# A nanobody interface with a thioredoxin domain-containing protein

## The starting design

The starting design was a 124-residue nanobody (VHH) that set all three of its complementarity-determining regions (CDRs) against a thioredoxin domain-containing protein from Bacilli. All structures and outcomes described here were computed, and none was checked by experiment.

Target sequence: MKSIVVYGAKWCSYCKKLENWLVDNEHNYEFKDIDNEVNNQELNTYDAHGIPFIIIKDNDTKHTIEGFNPEQIKNVINS

Starting nanobody: QVQLQESGGGLVQAGESLRLSCAASGGFSSLNILGWFRQAPGKEREFVASISADDGSSYAMDFVKGRFTISRDNSKNTLYLQMNSLKPEDTAVYYCAALTGAMVSIKPEAYDYWGQGTQVTVSS

Structure prediction before any mutation:
């Protein structure tokens, strides 16, 4: 079973788009708000350029996706 | 190719207002996020505010919240920064920047296009 973690913010338009897309496609996910300092520090460890930043874990495999990119998410989930 | 050019900087007194403009050419409709950064002498370039081309939503850092307003005019391919209640600590070179990815960022390295900068000096 794949897990999805989204680093984002409530003020971020593309983060809102991503959450809506995940809900519409019936994907469970954890949202980590980067306005929380602990979550922001976690995001900084990934060398991410911006938000949303998505981590998809499948057993021992971790995939990272930057930005609102439904095609990449679908490719990882369906792999 | 996208080109960005700032204007409207200058010398003002504390408490006064300035409006910065950023003219974009060469593909304005392909830009997802437009933003303003600033760099004071001896400091790193810091994020000020951004606006989404998608839904017009905007974000500004707390140190300028309530004083600065970002806006855009798509018919003129122009980004604006209205700066009210200016303080000497707002003295900096202000840069217009653009990001083409479907993301939001306060990090300068995420932005694909940059203007040359316009100097804003606020005297006490």
């Amino acid at each position: 079973m794949k897990s999805i973690v989204v680093y984002g913010a409530k003020w971020c338009s593309y983060c809102k788009k991503l959450e809506n897309w995940l809900v519409d496609n019936e994907h469970n996910y954890e949202f980590k708000d980067i306005d929380n300092e602990v979550n922001n520090q976690e995001l900084n460890t990934y060398d991410a350029h911006g938000i949303p930043f998505i981590i998809i874990k499948d057993n021992d495999t971790k995939h990272t996706i930057e930005g609102f990119n439904p095609e990449q998410i679908k490719n990882v989930i369906n792999s | 190719q996208v080109q960005l050019q700032e204007s409207g900087g200058g010398l003002v007194q504390a408490g006064e207002s300035l409006r910065l403009s950023c003219a974009a050419s060469g593909g304005f409709s392909s830009l997802n996020i437009l933003g303003w950064f600033r760099q004071a002498p001896g400091k790193e370039r810091e994020f000020v505010a951004s606006i989404s081309a998608d839904d017009g939503s905007s974000y500004a850092m707390d140190f300028v919240k309530g004083r600065f307003t970002i806006s855009r005019d798509n018919s003129k391919n122009t980004l604006y920064l209205q700066m009210n209640s200016l303080k000497p600590e707002d003295t900096a070179v202000y840069y217009c920047a653009a990001l083409t990815g479907a993301m939001v960022s306060i990090k300068p390295e995420a932005y694909d296009y940059w203007g040359q900068g316009t100097q804003v000096t606020v005297s006490s």

Residues are numbered sequentially along each chain, not by an antibody scheme. In CDR1, N32 and I33 lay against target Y14, with N32 also hydrogen bonding to it. In CDR2, S52 hydrogen bonded to target S13, D54 formed a salt bridge with target K17, and Y59 rested on target W11.

CDR3 was held by two backbone-to-backbone hydrogen bonds, from A102 to target F68 and from V104 to target I51. A102 also packed against target Y14 and F68, and V104 against target W11 and C12. Further along, S105 and K107 bonded to the backbone of target H49 and A48, respectively, while K107 and A110 leaned on H49. Each variant was built from the running best, initially this design, and compared with it.

## The surfaces around target W11 and H49

The first variant, M103Y/I106R, was computed to be favorable. Binder M103 had only grazed several target residues, whereas the tyrosine settled against target H49 and G50, where a flat ring may fit better than a flexible chain. I106 had made no lasting contact, but the longer, positively charged arginine reached target W11 and formed a salt bridge with target D35. Binder N32 lost its hydrogen bond and K107 its packing on target H49. Either swap could have supplied the gain, and both entered the running best.

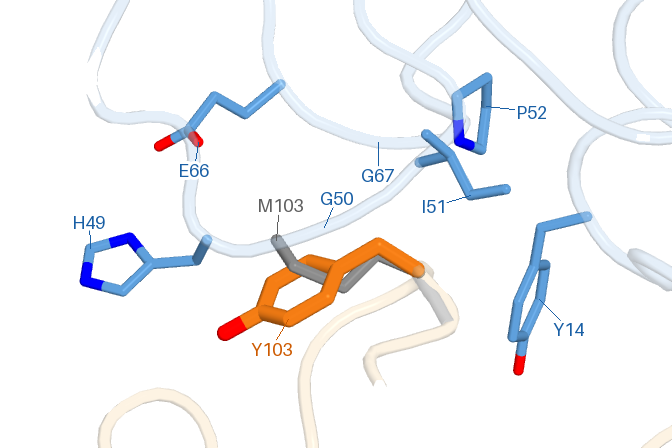
M103Y near target H49 and G50, with the old side chain in gray, the new one in orange and target residues in blue. Dashes in these pictures mark polar contacts in a single prediction; the description keeps to bonds found in a majority of the models.

With S52A/Y59A, the modelled interaction got weaker. Removing the hydroxyl at binder position 52 removed the hydrogen bond to target S13. A59 still touched target W11, although a methyl group offers an indole much less surface than a tyrosine ring does. Either change in CDR2 could explain the result, and neither was kept.

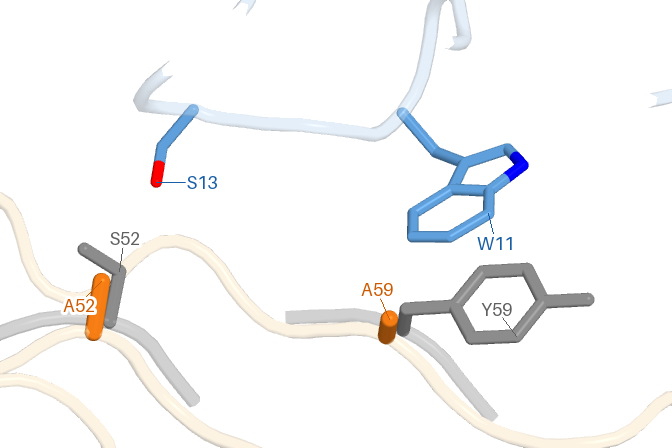
S52A and Y59A beside target W11 and S13.

S57L/Y59I, also in CDR2, was computed to be unfavorable and was set aside. Binder position 57 stayed at the margin, the leucine merely brushing target W11 and S13 where the serine had brushed S13. I59 kept contact with W11, so no lost contact accounted for the decline, though a branched side chain may match the indole less well than a ring.

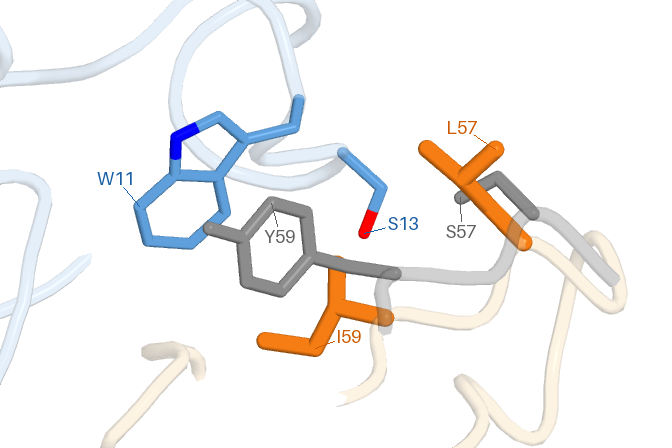
S57L and Y59I with target W11 and S13.

The pair S52T/S105D made the modelled interaction much weaker and was dropped. Binder T52 preserved the hydrogen bond to target S13 and added packing on S13 and Y14. In CDR3, D105 lay against target H49 and G50 but lacked the serine's hydrogen bond to the H49 backbone. A carboxylate cannot donate such a bond and is costly to strip of water, which makes S105D the likelier cause, although it was not tested alone.

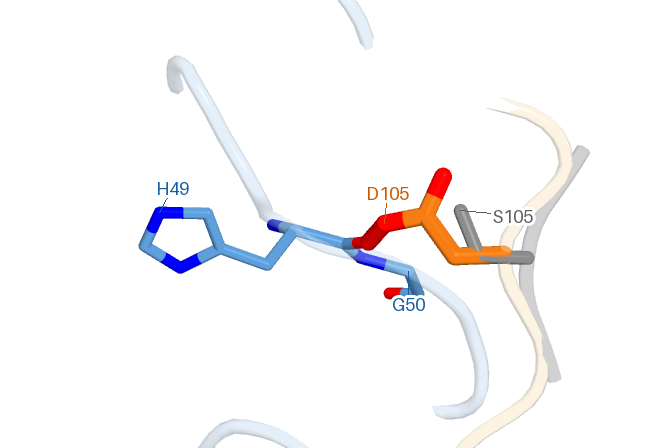
S105D next to target H49 and G50.

A102G/K107N was computed to be strongly unfavorable, leaving the running best unchanged. Binder G102 retained the backbone bond to target F68 but had no side chain to lay against target Y14 and F68. N107 lost the lysine's bond to the backbone of target A48 and found no stable partner. Glycine may also have loosened CDR3, and a new contact between binder Y103 and target G67 did not compensate.

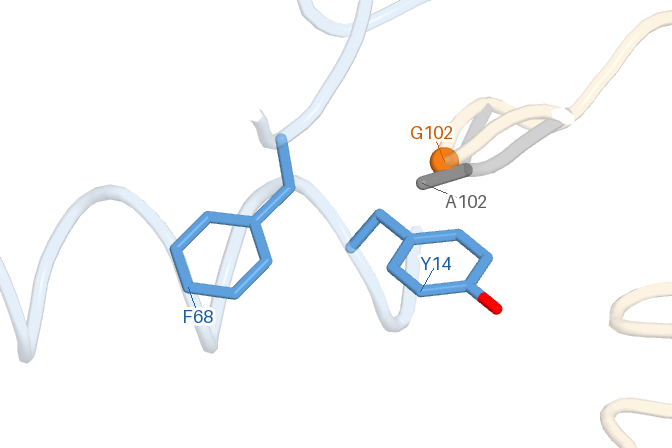
A102G with target Y14 and F68.

The modelled interaction got far weaker with I33W/V104W, and neither tryptophan was retained. Binder W33 gave up the isoleucine's packing on target Y14 and only skimmed target W11, C12 and S13. W104 kept its backbone bond and packed on target W11 and I51 instead of W11 and C12. Nearby, binder Y103 came off target G50, and R106 off target W11. Two indoles may have been more bulk than this region could accommodate.

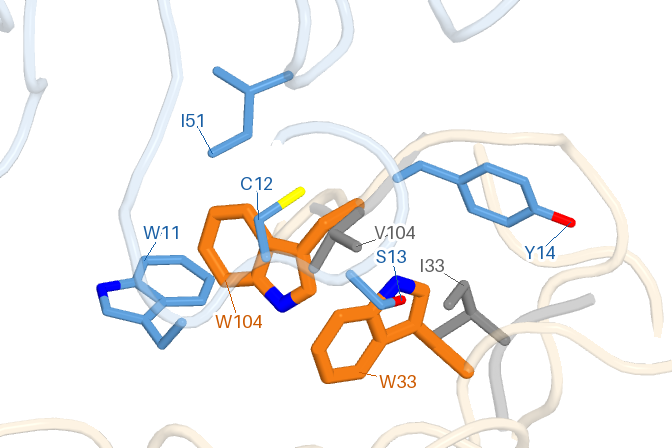
I33W and V104W among target W11, C12, S13, Y14 and I51.

## The target's S13–K17 helix and neighboring loops

D54G/Y103N was computed to be unfavorable by a wide margin. Glycine at binder position 54 abolished the salt bridge to target K17, and the small, polar N103 made only glancing contacts in place of the tyrosine's packing on target H49 and G50. Binder V104 gained contact with target I51, and K107 with target H49, but these apparently could not offset losses in two CDRs. The variant was discarded.

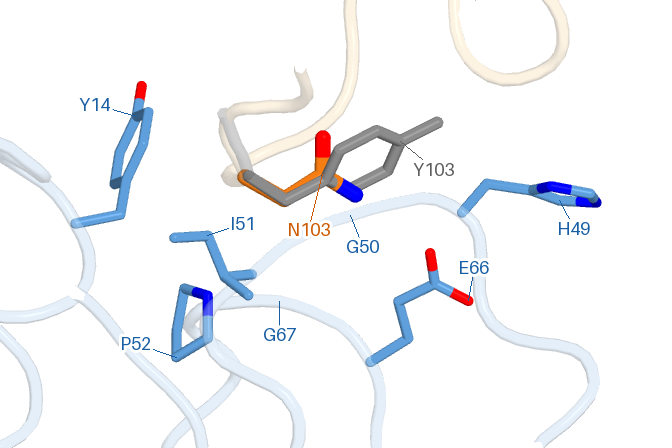
Y103N near target H49, G50, I51, E66 and G67.

For Y59S/R106N, the modelled interaction got weaker, and the running best stood. Binder S59 still touched target W11 and made hydrogen bonds to the W11 and S13 backbone and the S13 side chain. Binder N32 and S52 gained bonds to target Y14, and framework residue F47 reached target W11. Against this, N106 stayed on W11 without the salt bridge to target D35, A102 lost its packing on target Y14 and F68, and K107 its bond to target A48. The added hydrogen bonds seemingly did not repay a looser hold by CDR3.

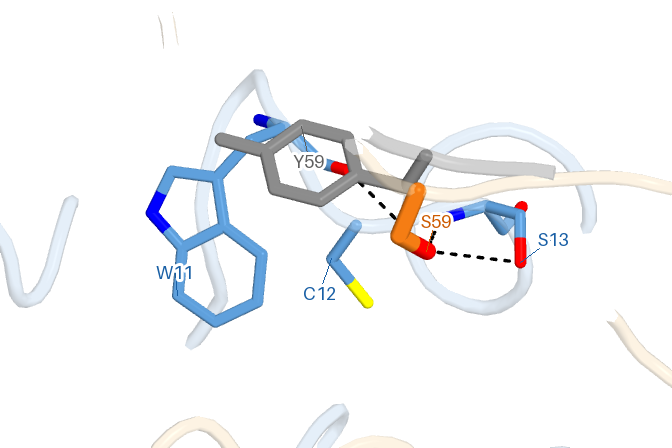
Y59S beside target W11, C12 and S13, with the old binder laid onto the new pose.

With D54L/V104F, the modelled interaction got stronger. Binder L54 exchanged the salt bridge for packing along target S13, Y14 and K17, plausibly exploiting the hydrocarbon part of the lysine, while neighboring D55 formed a salt bridge with target K16. F104 kept the backbone bond and lay on target W11 and I51, where valine had lain on W11 and C12. Binder N32 regained its bond to target Y14, Y103 shifted from target G50 to G67, and R106 left target W11.

Tryptophan at binder position 104 had reached the same partners, so the earlier decline may have reflected its greater size or the accompanying I33W. Both L54 and F104 joined the running best.

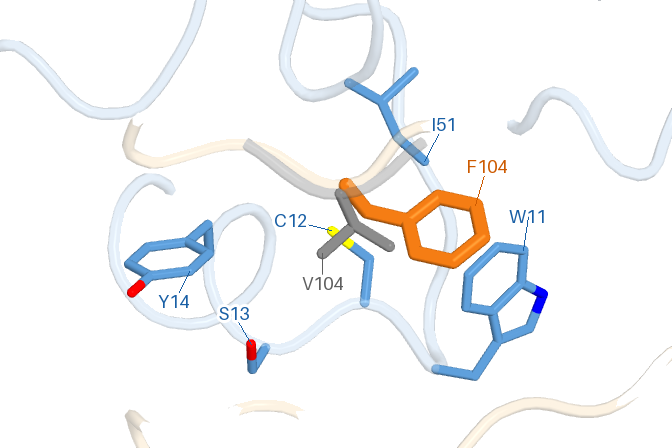
V104F among target W11, C12, Y14 and I51.

## Target Y14 and F68

L54D/A102M was computed to be unfavorable and was not carried forward. Binder D54 recovered the salt bridge to target K17 and touched Y14 and K17, but lacked the leucine's contact with target S13. M102 reproduced the alanine's packing on target Y14 and F68 and its backbone bond. The result was consistent with a preference for leucine at position 54, though a cost from methionine could not be excluded.

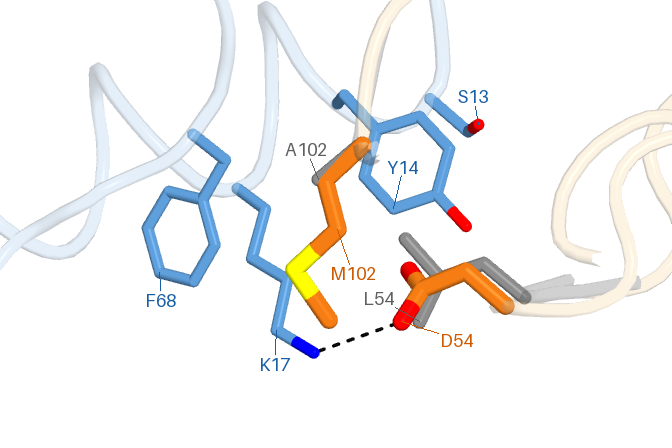
L54D and A102M with target S13, Y14, K17 and F68.

I33F/A102E was computed to be favorable and became the running best. Both binder positions kept their partners: F33 lay on target Y14, and E102 on target Y14 and F68, with the backbone bond intact. Elsewhere, binder D55 gained contact with target S13, and K107 with target H49. The larger side chains may have covered the surface more fully, but the contacts did not clearly explain the gain, and the glutamate formed no salt bridge here.

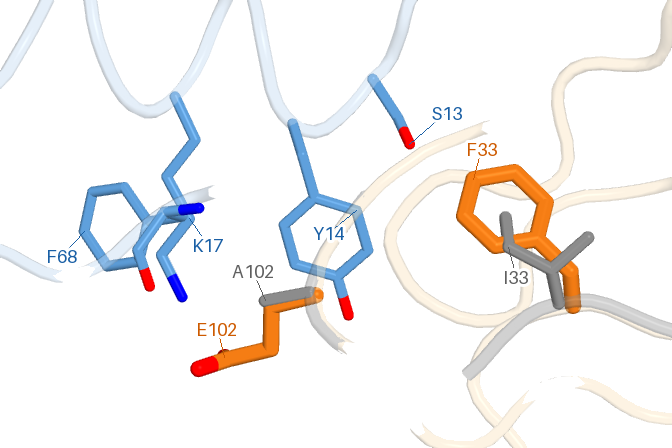
I33F and A102E with target S13, Y14, K17 and F68.

## The middle of CDR3 and the CDR2 flank

Y103K/S105T left the modelled interaction much weaker and was rejected. Binder K103 formed a salt bridge with target E66 in place of the tyrosine's packing on target H49 and G67, while T105 preserved the serine's bond to the H49 backbone. Binder E102 gained a salt bridge to target K17, and D55 lost contact with target S13. Ion pairs must compete with water, and here they probably returned less than the ring had provided.

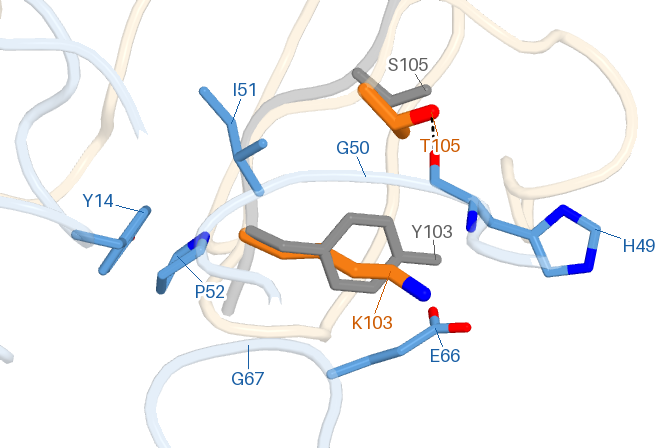
Y103K and S105T near target H49, G50, E66 and G67.

The variant N32F/F104N was computed to be highly unfavorable. Binder F32 stayed on target Y14 but could not hydrogen bond to it. N104 kept the backbone bond to target I51 without packing on that residue, instead touching target W11, C12 and Y14 and bonding to S13 and the Y14 backbone. Binder Y103 regained target G50, and R106 regained target W11 and D35, but F33 lost target Y14, and D55 lost target S13 and K16. The pattern suggested a rearrangement at the expense of CDR1 and CDR2, and neither swap was kept.

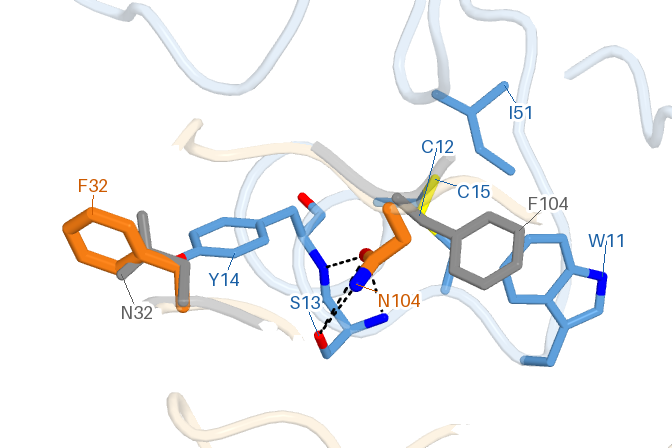
N32F and F104N among target W11, C12, S13, Y14 and I51.

With Y59A/Y103L, the modelled interaction got far weaker, so both tyrosines stayed. Binder A59 scarcely reached target W11, and L103 rested on target G50 rather than H49 and G67. Binder A110 also lost H49, although E102 gained a salt bridge to target K17. Nonpolar character alone seemed insufficient to replace the rings, though their separate contributions were unresolved.

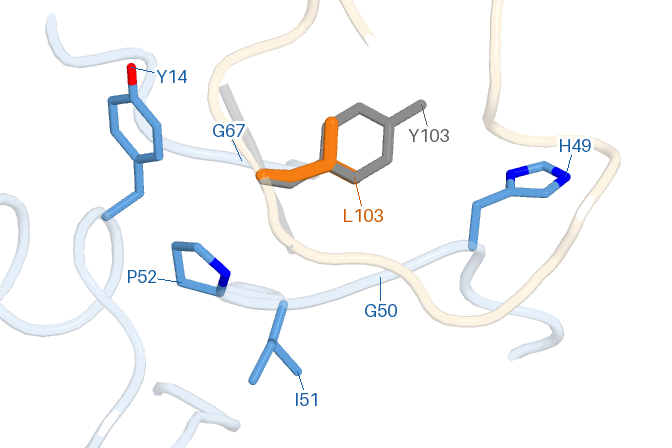
Y103L beside target H49, G50 and G67.

L54M/Y59F was computed to be strongly unfavorable and was not adopted. Binder M54 touched target S13, Y14 and K17 as leucine had, and F59 remained on target W11. The contacts therefore did not explain the decline. Methionine's flexibility or the missing tyrosine hydroxyl might have mattered.

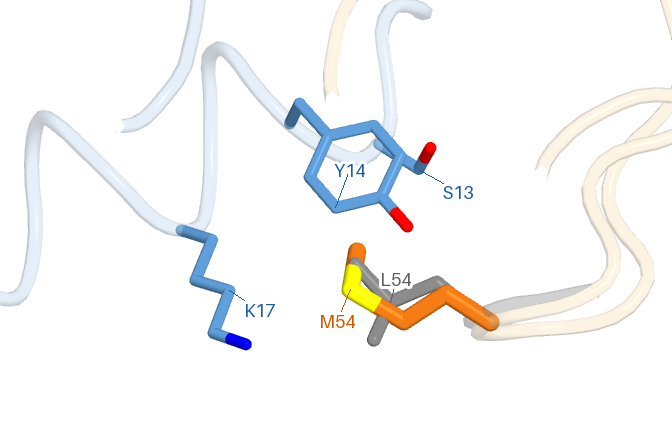
L54M alongside target S13, Y14 and K17.

L54D/F104V, which restored two starting residues, made the modelled interaction much weaker and was discarded. Binder D54 traded the leucine's packing for the salt bridge to target K17. V104 touched target W11, C12, Y14 and I51 and kept its backbone bond, and R106 paired with target D35. However, binder F33 lost target Y14, and D55 lost target S13 and K16. The same losses had accompanied F104N, suggesting that F104 helped to position the other CDRs.

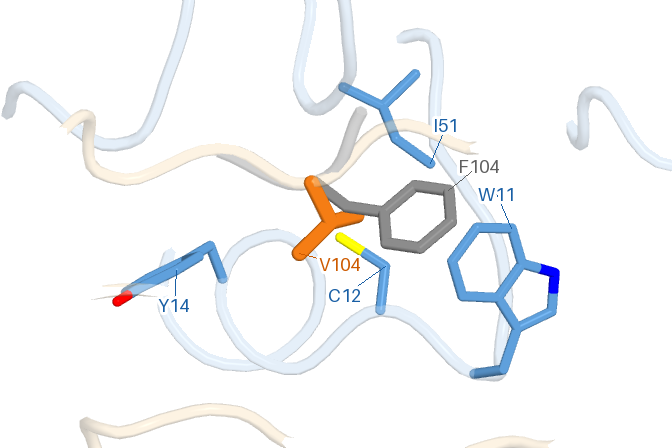
F104V with target W11, C12, Y14 and I51.

## The interface as a whole

The best design overall carried I33F/D54L/A102E/M103Y/V104F/I106R. Its modelled interaction was much stronger than that of the starting design, and its interface was predicted with confidence.

Final nanobody: QVQLQESGGGLVQAGESLRLSCAASGGFSSLNFLGWFRQAPGKEREFVASISALDGSSYAMDFVKGRFTISRDNSKNTLYLQMNSLKPEDTAVYYCAALTGEYFSRKPEAYDYWGQGTQVTVSS

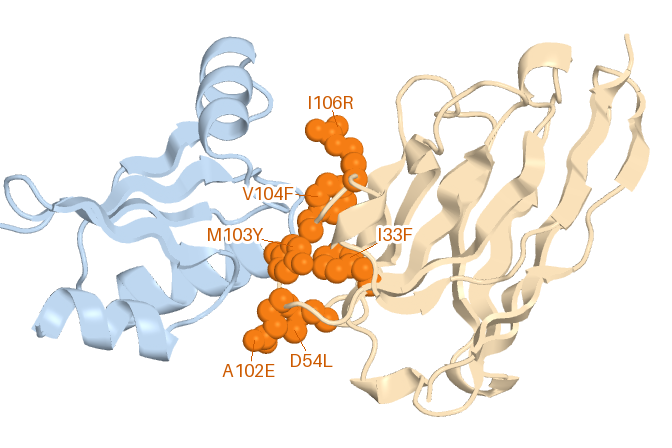
The final complex, with the target in pale blue, the binder in pale orange and side chains that differ from the start as orange spheres.

The predictions favored a binder that anchored CDR3 to the target's backbone and covered target W11, Y14 and H49 with aromatic side chains. Because swaps came in pairs, preferences at single positions remain inferences. Binder positions 102 and 104 supplied the backbone bonds to target F68 and I51, best accompanied by a side chain at 102 able to pack on target Y14 and F68, as glutamate did, and by phenylalanine at 104. Tyrosine suited 103, while S105 and K107 bonded to the backbone of target H49 and A48. R106 was retained but had no steady contact in the final model.

In the binder's other loops, the predictions favored N32 and F33 at target Y14, a hydroxyl at 52 for target S13, leucine at 54 along the helix, D55 opposite target K16, and tyrosine at 59 on target W11. They disfavored variants that cut contact residues down to glycine or alanine, put aspartate at 105, placed tryptophan at both 33 and 104, or replaced Y59, Y103 or F104, even when new hydrogen bonds or salt bridges appeared in exchange.